Engineer: The surface this antibody Fv covers is a set of helices and an adjoining loop, with charged side chains among nonpolar ones. It belongs to ribosome-binding factor A from Thermodesulfobacteriota.

The target sequence is MHYRHLRVAELIKEALGLILLEDIRDPDLQGLITISEVEVTPDLKRARVYYRVHGEDEEWARAERGFKRARKYIRHLIGEHVFLKYIPEIDFFPDRRPEDLEKFEKVFRDLSYGKDQEDS

The starting Fv is VH: QVQLVQSGAEVKKPGASVKVSCKAFGYTFTDNWMHWVRQAPGQGLEWVGWINPLIGYAKYAQKFQGRVTMTRDTSISTAYMELSRLRSDDTAVYYCARDAGTLYSPGMDVWGQGTMVTVSS VL: DIQMTQSPSSVSASVGDRVTIACRASQDIYIRLNWYQQRPGKAPQLLIYAASSLQSGVPSRFSGSGSGTDFTLTINSLQPEDFATYYCQQYSHGLSTFGGGTKLEIK

Folding the sequences together gives this model.
């Protein structure tokens, strides 16, 4: 039984976290977005990326448009962050499960901190 | 119509701190990253850092790490850069500049007028 | 940090001339390079983004090319308003670096 696709999924998930935070400046992808899960097909040719957005339906709609527009560039960036022979084709899917809102807020607190954050 | 308006010139002594403000007009402040760039008299441009104003996350050039803090107040569409433990070689014009957010390579498409910070004893 | 080497540091030219300015990155930055113009006493203005894409409102006599580590800005048929300082800027890996600048002067 081969587990290579699970390892590739974890590498892609880690890379996407950094890419969204520090590399992507598209206005539609500026919201608080986390990658909840990455699934890679056993043949390593496709990856399904599940994302969460902290916000209302409009923020989710913006994220959908942003990922659609940036898909090829994000795949290119993954290739710069991970050392793979072939980078899977990437497809993005919203993950609206309520459980992840609590994890989302924790991640935001841990990542983005300046002394003036509470002023907003 | 898009405009960035910065706070006025500052004169500081070595060891002090300075906080420069940059108010945005004519666009949704939280859509675009904000850069800070400085230029010492007669010298080139030097990137200081950026802030994502929606989430408050910032990243700084290594040279400034530990001395600079970038923040914002979204209620008044204003970004801030604070530089501490000032030295005479921090004397410069400090610019804020909006990141255009283009697909591949965002550029600084709108610049503030600049804020002169003079550090002298 | 990625270093940006810009050359020449200055160039003298006449109205109507063609000028080429070079920028080299210390490592591969793909197409993540912008060009700016700064006239004396003014804030910089974006000319070129993504190595070769012309910013809105910039005259077509400006063009950019390159990818990876070697980039050029070309100005065809210089105009009097083009005498300024030009900077390249890279933004890979969540950071940014300007080149040292090229001052374009009237011959």
């Amino acid at each position: 039984m081969h587990y290579r696709h699970l390892r590739v999924a974890e590498l892609i998930k880690e890379a996407l976290g950094l890419i969204l935070l520090e590399d992507i400046r598209d206005p539609d992808l500026q919201g608080l977005i986390t990658i909840s899960e990455v699934e890679v097909t056993p043949d390593l040719k496709r990856a399904r990326v599940y994302y969460r957005v902290h916000g209302e339906d409009e923020e989710w709609a913006r994220a959908e448009r942003g990922f659609k527009r940036a898909r090829k560039y994000i795949r290119h960036l993954i290739g710069e962050h991970v050392f793979l022979k072939y980078i899977p084709e990437i497809d993005f899917f919203p993950d609206r499960r309520p459980e992840d809102l609590e994890k989302f807020e924790k991640v935001f607190r841990d990542l983005s901190y300046g002394k003036d954050q509470e002023d907003s | 119509q898009v405009q960035l308006v910065q706070s006025g010139a500052e004169v500081k002594k070595p060891g002090a701190s300075v906080k420069v403000s940059c108010k945005a007009f004519g666009y949704t402040f939280t859509d675009n990253w904000m850069h800070w760039v400085r230029q010492a008299p007669g010298q080139g441009l030097e990137w200081v850092g950026w802030i994502n104003p929606l989430i408050g996350y910032a990243k700084y050039a290594q040279k400034f790490q530990g001395r600079v803090t970038m923040t914002r107040d979204t209620s008044i569409s204003t970004a801030y850069m604070e530089l501490s433990r000032l030295r005479s070689d921090d004397t410069a014009v400090y610019y804020c500049a909006r990141d255009a957010g283009t697909l591949y390579s965002p550029g600084m498409d709108v610049w503030g007028q600049g804020t002169m910070v003079t550090v002298s004893s | 940090d990625i270093q940006m080497t810009q050359s020449p540091s200055s160039v003298s030219a006449s109205v109507g001339d063609r000028v080429t300015i070079a920028c080299r990155a210390s490592q591969d930055i793909y197409i993540r390079l912008n060009w700016y113009q700064q006239r004396p006493g003014k804030a910089p203005q974006l000319l070129i983004y993504a190595a070769s894409s012309l910013q809105s409102g910039v005259p077509s006599r400006f063009s950019g090319s390159g990818s990876g580590t070697d980039f050029t800005l070309t100005i065809n048929s210089l105009q009097p308003e083009d005498f300024a300082t030009y900077y390249c800027q890279q933004y890979s890996h969540g950071l940014s670096t300007f080149g040292g600048g090229t001052k374009l002067e009237i011959k």

Analyst: Every structure and outcome here is computed, and none is measured. Numbering is sequential along each chain, without an antibody scheme. I mark binder residues heavy or light, and all others are the target's. At the start, the heavy chain covers much of the target from L21 to L32, while the light chain reaches Y73, H76 and E80.

Engineer: Comment on whether heavy W33->A, L54->H and Y104->N together favour or disfavour binding.

Analyst: They are predicted to disfavour it strongly. Heavy W33 lies against E22 and R25 and hydrogen bonds to Q30, heavy L54 rests on Q30 and G31, and heavy Y104 meets Y73. The mutant has no reliable placement, so its contacts are uncertain. Losing so much nonpolar surface is a plausible cause, but no single edit can be blamed.

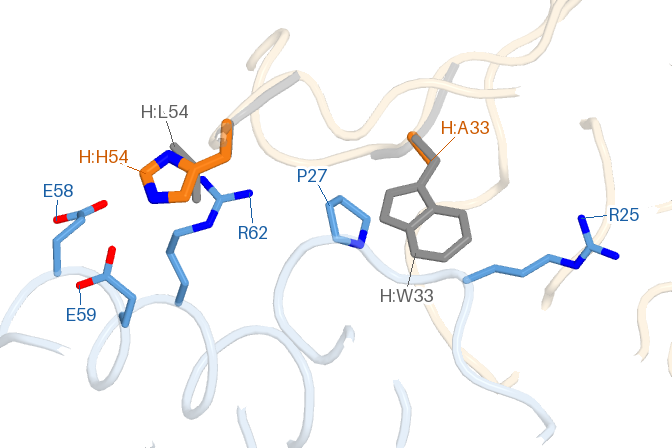
Heavy W33->A and L54->H are overlaid near target R25, P27 and R62, with old side chains gray, new ones orange and target residues blue. Throughout, dashed lines are the polar contacts of just the one model drawn; only those that persist from model to model count as bonds in the text.

Engineer: Should I expect heavy G56->T to boost binding?

Analyst: No, expect essentially no change. Neither glycine nor threonine at this CDR-H2 position keeps a steady contact with the target, so the added side chain seems tolerated without contributing. The start remains the running best.

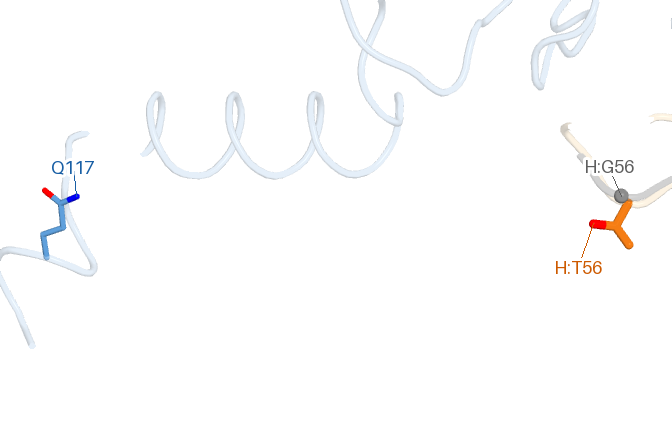
Heavy G56->T is shown with target Q117.

Engineer: Determine whether binding rises after heavy P106->A.

Analyst: Yes, predicted binding rises, and this mutant becomes the running best. Both proline and alanine sit against R25 from CDR-H3, so the contacts don't explain the gain. Proline's ring restricts the backbone, and removing it may let the loop settle more comfortably around the arginine.

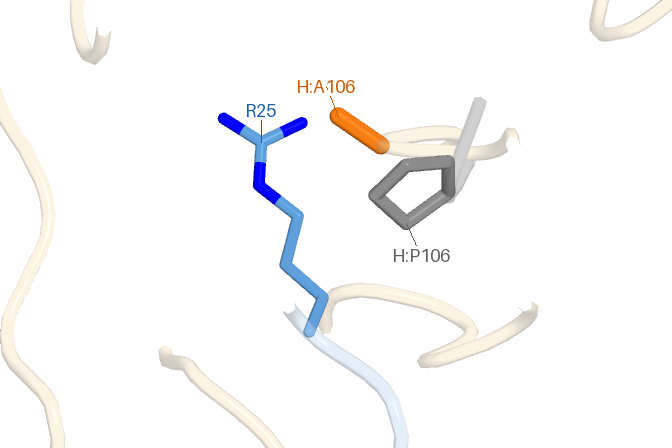
Heavy P106->A is shown with target R25.

Engineer: Does heavy Y57->L with light R32->T reduce binding?

Analyst: Yes, the predicted reduction is large. Heavy Y57 in CDR-H2 touches L21 and E22 and hydrogen bonds to E22, whereas leucine keeps only L21. Light R32 in CDR-L1 hydrogen bonds to Y73 and forms a salt bridge with E80, whereas threonine merely rests on Y73. Heavy I55 also loses L32. Heavy W33 gains contact with D23 and light H93 a hydrogen bond to E80, but these apparently cannot replace the lost polar pairings. The two edits' shares are unknown.

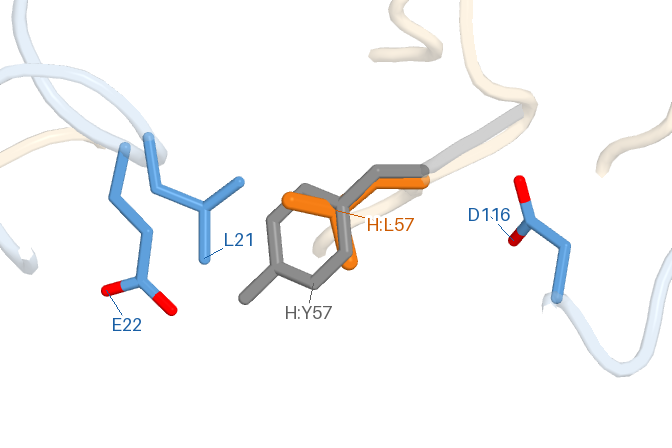
Heavy Y57->L is overlaid near target L21, E22 and D116.

Engineer: Do heavy I55->F, G101->I and Y104->V favour or disfavour binding?

Analyst: They disfavour it heavily in the prediction. Heavy I55 rests on L32, but phenylalanine only grazes Q30. Heavy G101 skims R25, D26 and P27, while isoleucine presses on P27. Valine at heavy 104 still meets Y73. Elsewhere, heavy D31 loses P27 and its salt bridge to R62, and heavy D99 stops packing against R25. The added bulk may displace neighbouring residues, though I can't assign that to one edit.

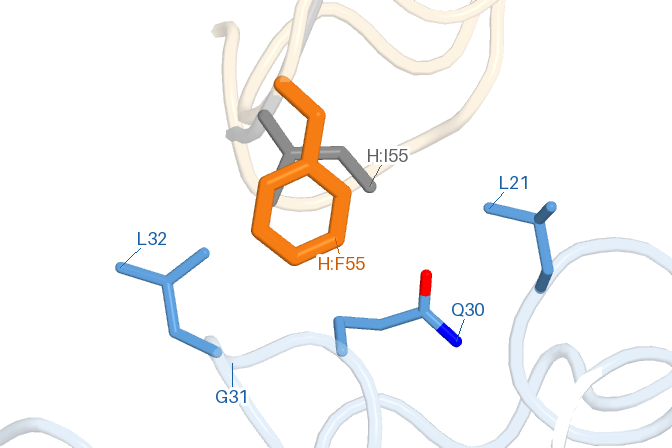
Heavy I55->F is shown with target L21, Q30, G31 and L32.

Engineer: Should I expect a boost from heavy N52->L?

Analyst: No, expect a decline. This CDR-H2 asparagine hydrogen bonds to Q30. Leucine is similar in size but has no polar group, and it only brushes L21 and Q30. Heavy L54 loses its contact with Q30 too. I infer that the amide helps hold this loop against the target's glutamine.

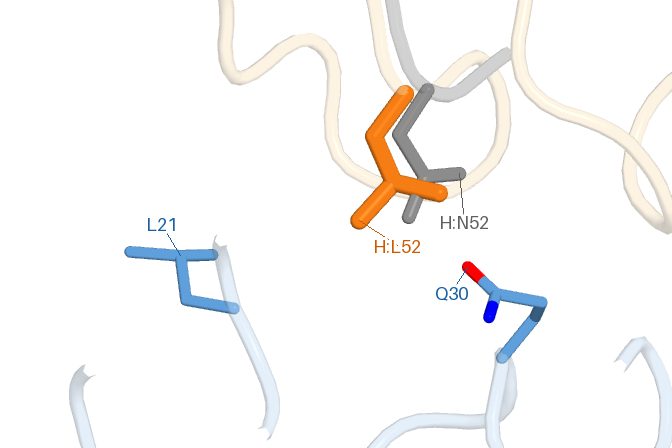
Heavy N52->L is shown with target L21 and Q30.

Engineer: Determine whether binding rises after light H93->D.

Analyst: No, it is predicted to fall. The CDR-L3 histidine lightly touches E22, D23, E80 and H81, and aspartate retains only a faint contact with D23. That neighbourhood is mostly acidic, so an added negative charge is probably repelled.

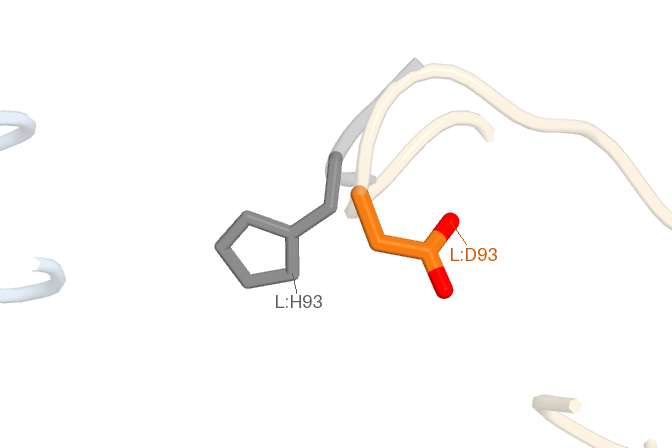
Light H93->D is overlaid, with no target residue close enough to draw.

Engineer: Does light Y30->A with light G94->K reduce binding?

Analyst: Yes, modelled binding drops sharply. Light Y30 lies against Y73 and H76, and light G94 sits at the edge of E22 and D23. The mutant's position on the target is uncertain. Alanine removes an aromatic surface, and lysine may not fit where glycine does despite the nearby acids. Either or both could be responsible.

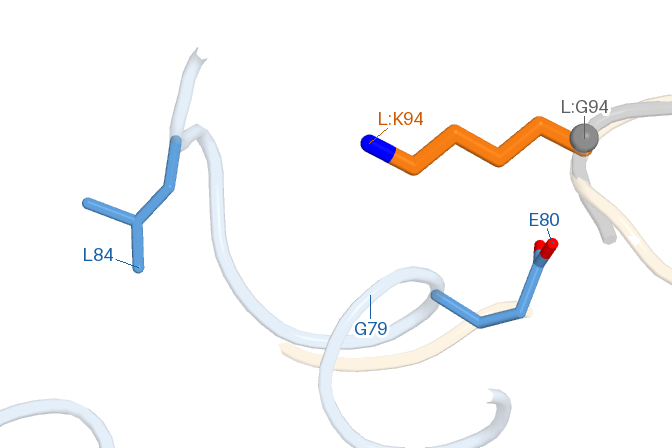
Light G94->K is overlaid near target G79, E80 and L84.

Engineer: Comment on whether heavy N52->Q, K59->Y and G101->W favour binding.

Analyst: They are computed to disfavour it greatly. In the running best, heavy N52 bonds to Q30, heavy K59 forms a salt bridge with E22, and heavy G101 lies beside the target loop. No dependable arrangement emerges for the mutant. A longer amide, a lost positive charge and a bulky ring could each disturb the fit.

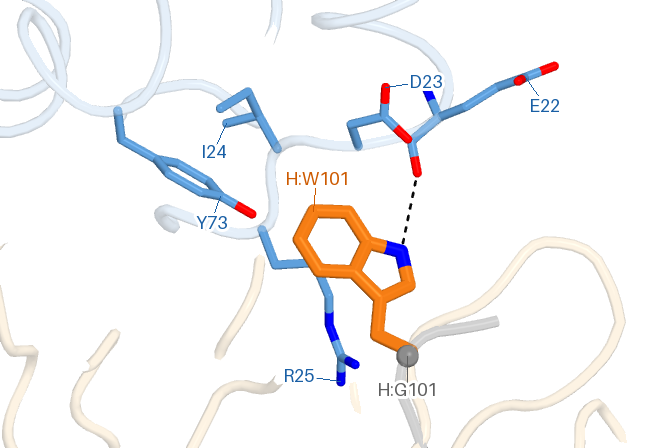
Heavy G101->W is overlaid near target E22, D23, I24, R25 and Y73.

Engineer: Should I expect heavy Y104->T and S105->R to boost binding?

Analyst: No, expect about the same. Heavy Y104 gives up Y73, heavy S105 gives up its slight touch on R25, and neither replacement holds a contact. Heavy D99 loses its packing against R25, while light H93 gains a hydrogen bond to D23. The tyrosine's contact thus looks dispensable, or at least possible to offset. The running best still carries only heavy P106->A.

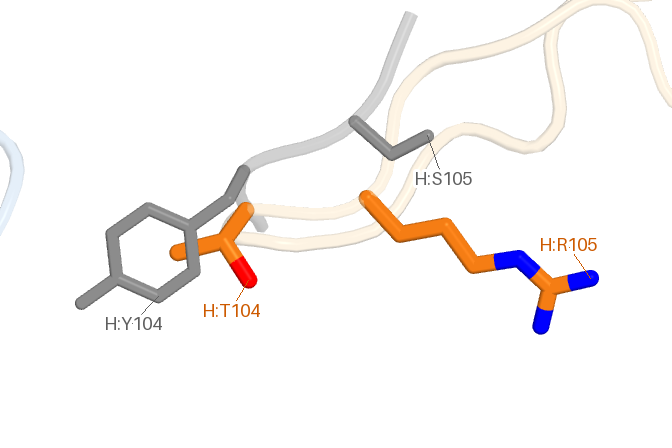
Heavy Y104->T and S105->R are overlaid, with no target residue near enough to draw.

Engineer: Determine whether binding rises after heavy M34->I and A106->G.

Analyst: Yes, it rises in the prediction, and both edits enter the running best. Heavy 34 in CDR-H1 has no steady target contact as either residue, and glycine at heavy 106 touches R25 less than alanine does. The contacts therefore offer no explanation. Isoleucine might support CDR-H1 from within, or glycine might relax CDR-H3, but the effects aren't separated.

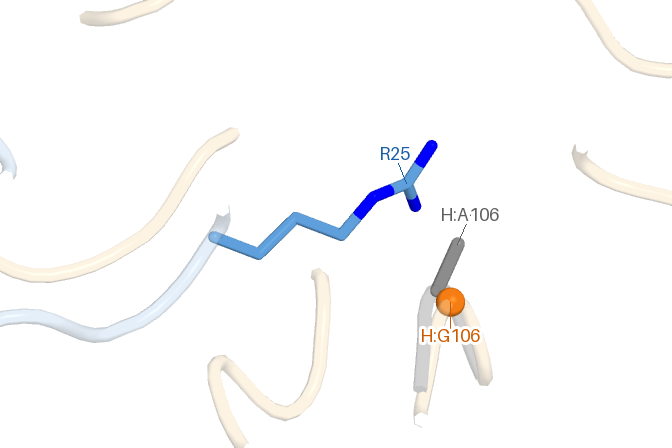
Heavy A106->G is shown with target R25.

Engineer: Does light Y91->H reduce binding?

Analyst: No, predicted binding holds. Tyrosine and histidine both lie against R25 from CDR-L3, which suggests that a smaller ring can serve in this setting. The edit isn't carried forward.

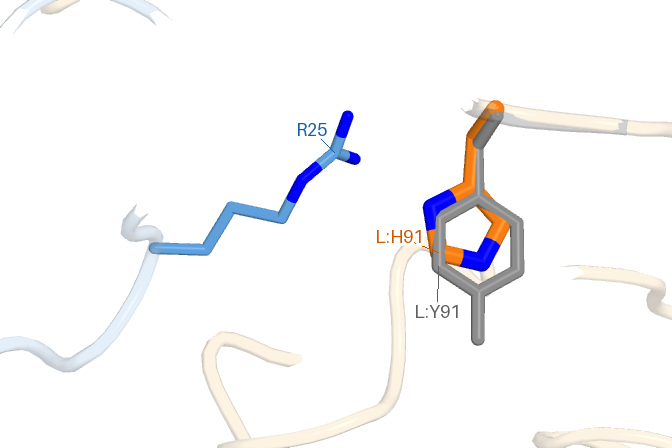
Light Y91->H is overlaid near target R25.

Engineer: Do heavy D31->N, W50->K and Y57->H favour or disfavour binding?

Analyst: They are predicted to disfavour it severely. Heavy D31 touches P27 and pairs with R62, while heavy W50 and Y57 both lie against E22, the tyrosine also bonding to it and touching L21. The mutant can't be placed with confidence. Asparagine removes the charge facing R62, and the other edits reduce the aromatic surface around E22. Offering that glutamate a lysine apparently doesn't rescue the combination.

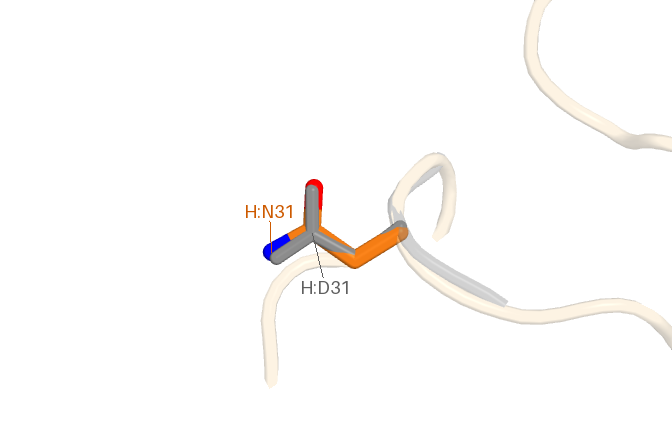
Heavy D31->N is overlaid, with no target residue within drawing range.

Engineer: Should I expect a boost from heavy T102->Y and G106->A with light Y91->H?

Analyst: No, expect little change. Heavy 102 goes from no steady contact to a backbone hydrogen bond with R25, and alanine at heavy 106 restores packing there. However, histidine at light 91 now only skims R25, heavy I55 loses L32, and light G94 loses a backbone hydrogen bond with E22. Gains and losses may cancel, and the running best is unchanged.

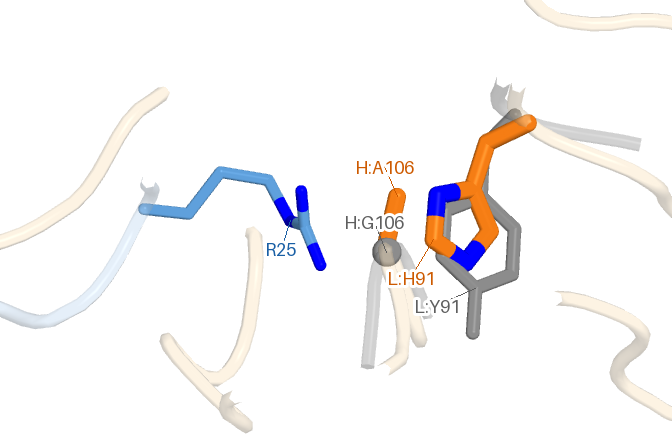
Light Y91->H and heavy G106->A are shown with target R25.

Engineer: Determine whether binding rises after heavy T102->Y, G106->A and G107->A.

Analyst: Yes, computed binding rises, and this becomes the running best. Heavy Y102 again makes a backbone hydrogen bond to R25, and heavy A106 rests against it. Heavy 107 has no steady contact before or after. Heavy S105 gains a backbone hydrogen bond to R25, and light Y91 leaves R25 to lie against E22 and bond to its backbone, although light G94 loses its own bond there. Alanine at heavy 107 may steady the loop, but this mutant also differs from the previous one in keeping light Y91, so the credit is unresolved.

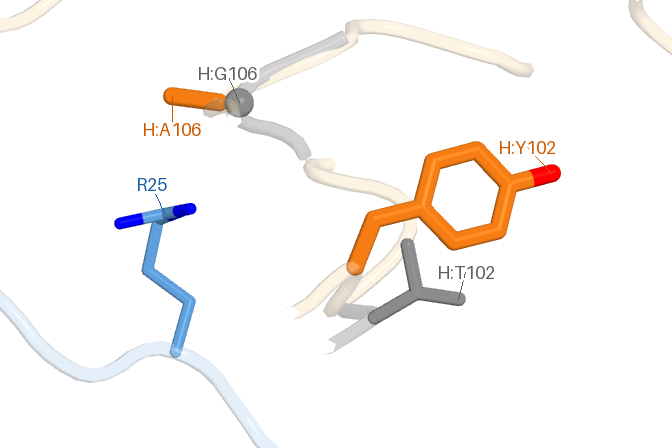
Heavy G106->A and T102->Y are shown with target R25.

Engineer: Do heavy W50->M and G101->W with light Y30->L reduce binding?

Analyst: Yes, a steep reduction is predicted. Beforehand, heavy W50 meets E22, heavy G101 grazes R25 through P27, and light Y30 covers Y73 and H76. The mutant has no trustworthy placement. Lost aromatic faces or crowding at heavy 101 could explain it.

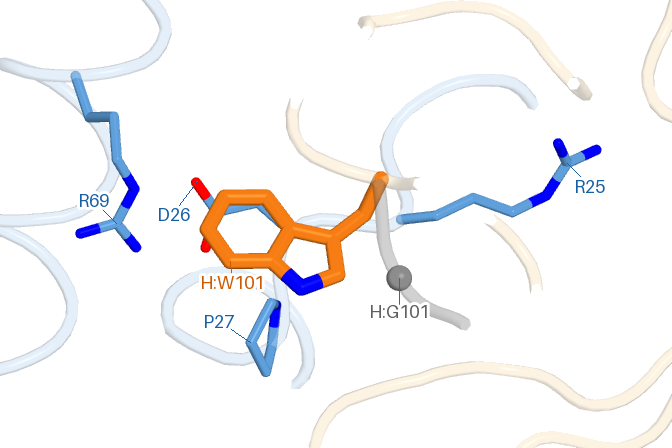
Heavy G101->W is shown with target R25, D26, P27 and R69.

Engineer: Which design is best overall?

Analyst: The one with heavy M34->I, T102->Y, P106->A and G107->A relative to the start. Its predicted binding is far better than the start's, and its interface is confidently modelled.

Its sequence is VH: QVQLVQSGAEVKKPGASVKVSCKAFGYTFTDNWIHWVRQAPGQGLEWVGWINPLIGYAKYAQKFQGRVTMTRDTSISTAYMELSRLRSDDTAVYYCARDAGYLYSAAMDVWGQGTMVTVSS VL: DIQMTQSPSSVSASVGDRVTIACRASQDIYIRLNWYQQRPGKAPQLLIYAASSLQSGVPSRFSGSGSGTDFTLTINSLQPEDFATYYCQQYSHGLSTFGGGTKLEIK

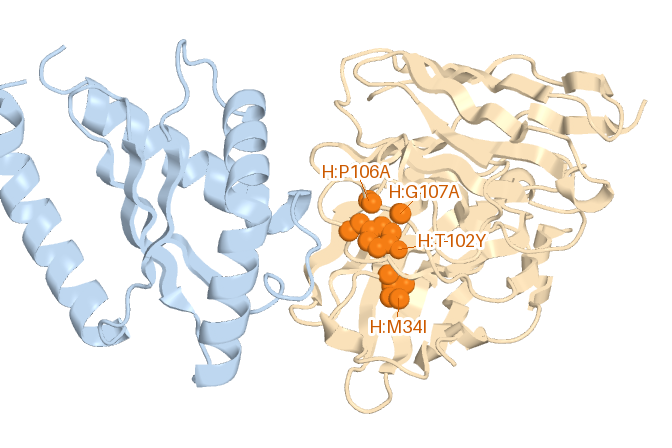
The whole final complex shows the target in pale blue and the binder in pale orange, with side chains that differ from the start as orange spheres.

Engineer: What does this target want from a binder?

Analyst: The predictions favour surrounding R25 with an acid at heavy D99, an aromatic at heavy W33, backbone hydrogen bonds from heavy 102 and 105, and a small residue in place of proline at heavy 106. Around E22 they favour the rings of heavy W50 and Y57 and the positive charge of heavy K59. Q30 suits the amide of heavy N52, with nonpolar heavy L54 and I55 alongside. Farther out, heavy D31 pairs with R62, light R32 pairs with E80, and light Y30 covers Y73 and H76. Light H93 ends up hydrogen bonding to D23, E80 and H81.

Single edits argue against leucine at heavy 52 and aspartate at light 93. The predictions also discourage bulk at heavy 101 and stripping those aromatic and charged contacts, though that evidence comes only from combined edits. Heavy 56, 104 and 105 appear more tolerant.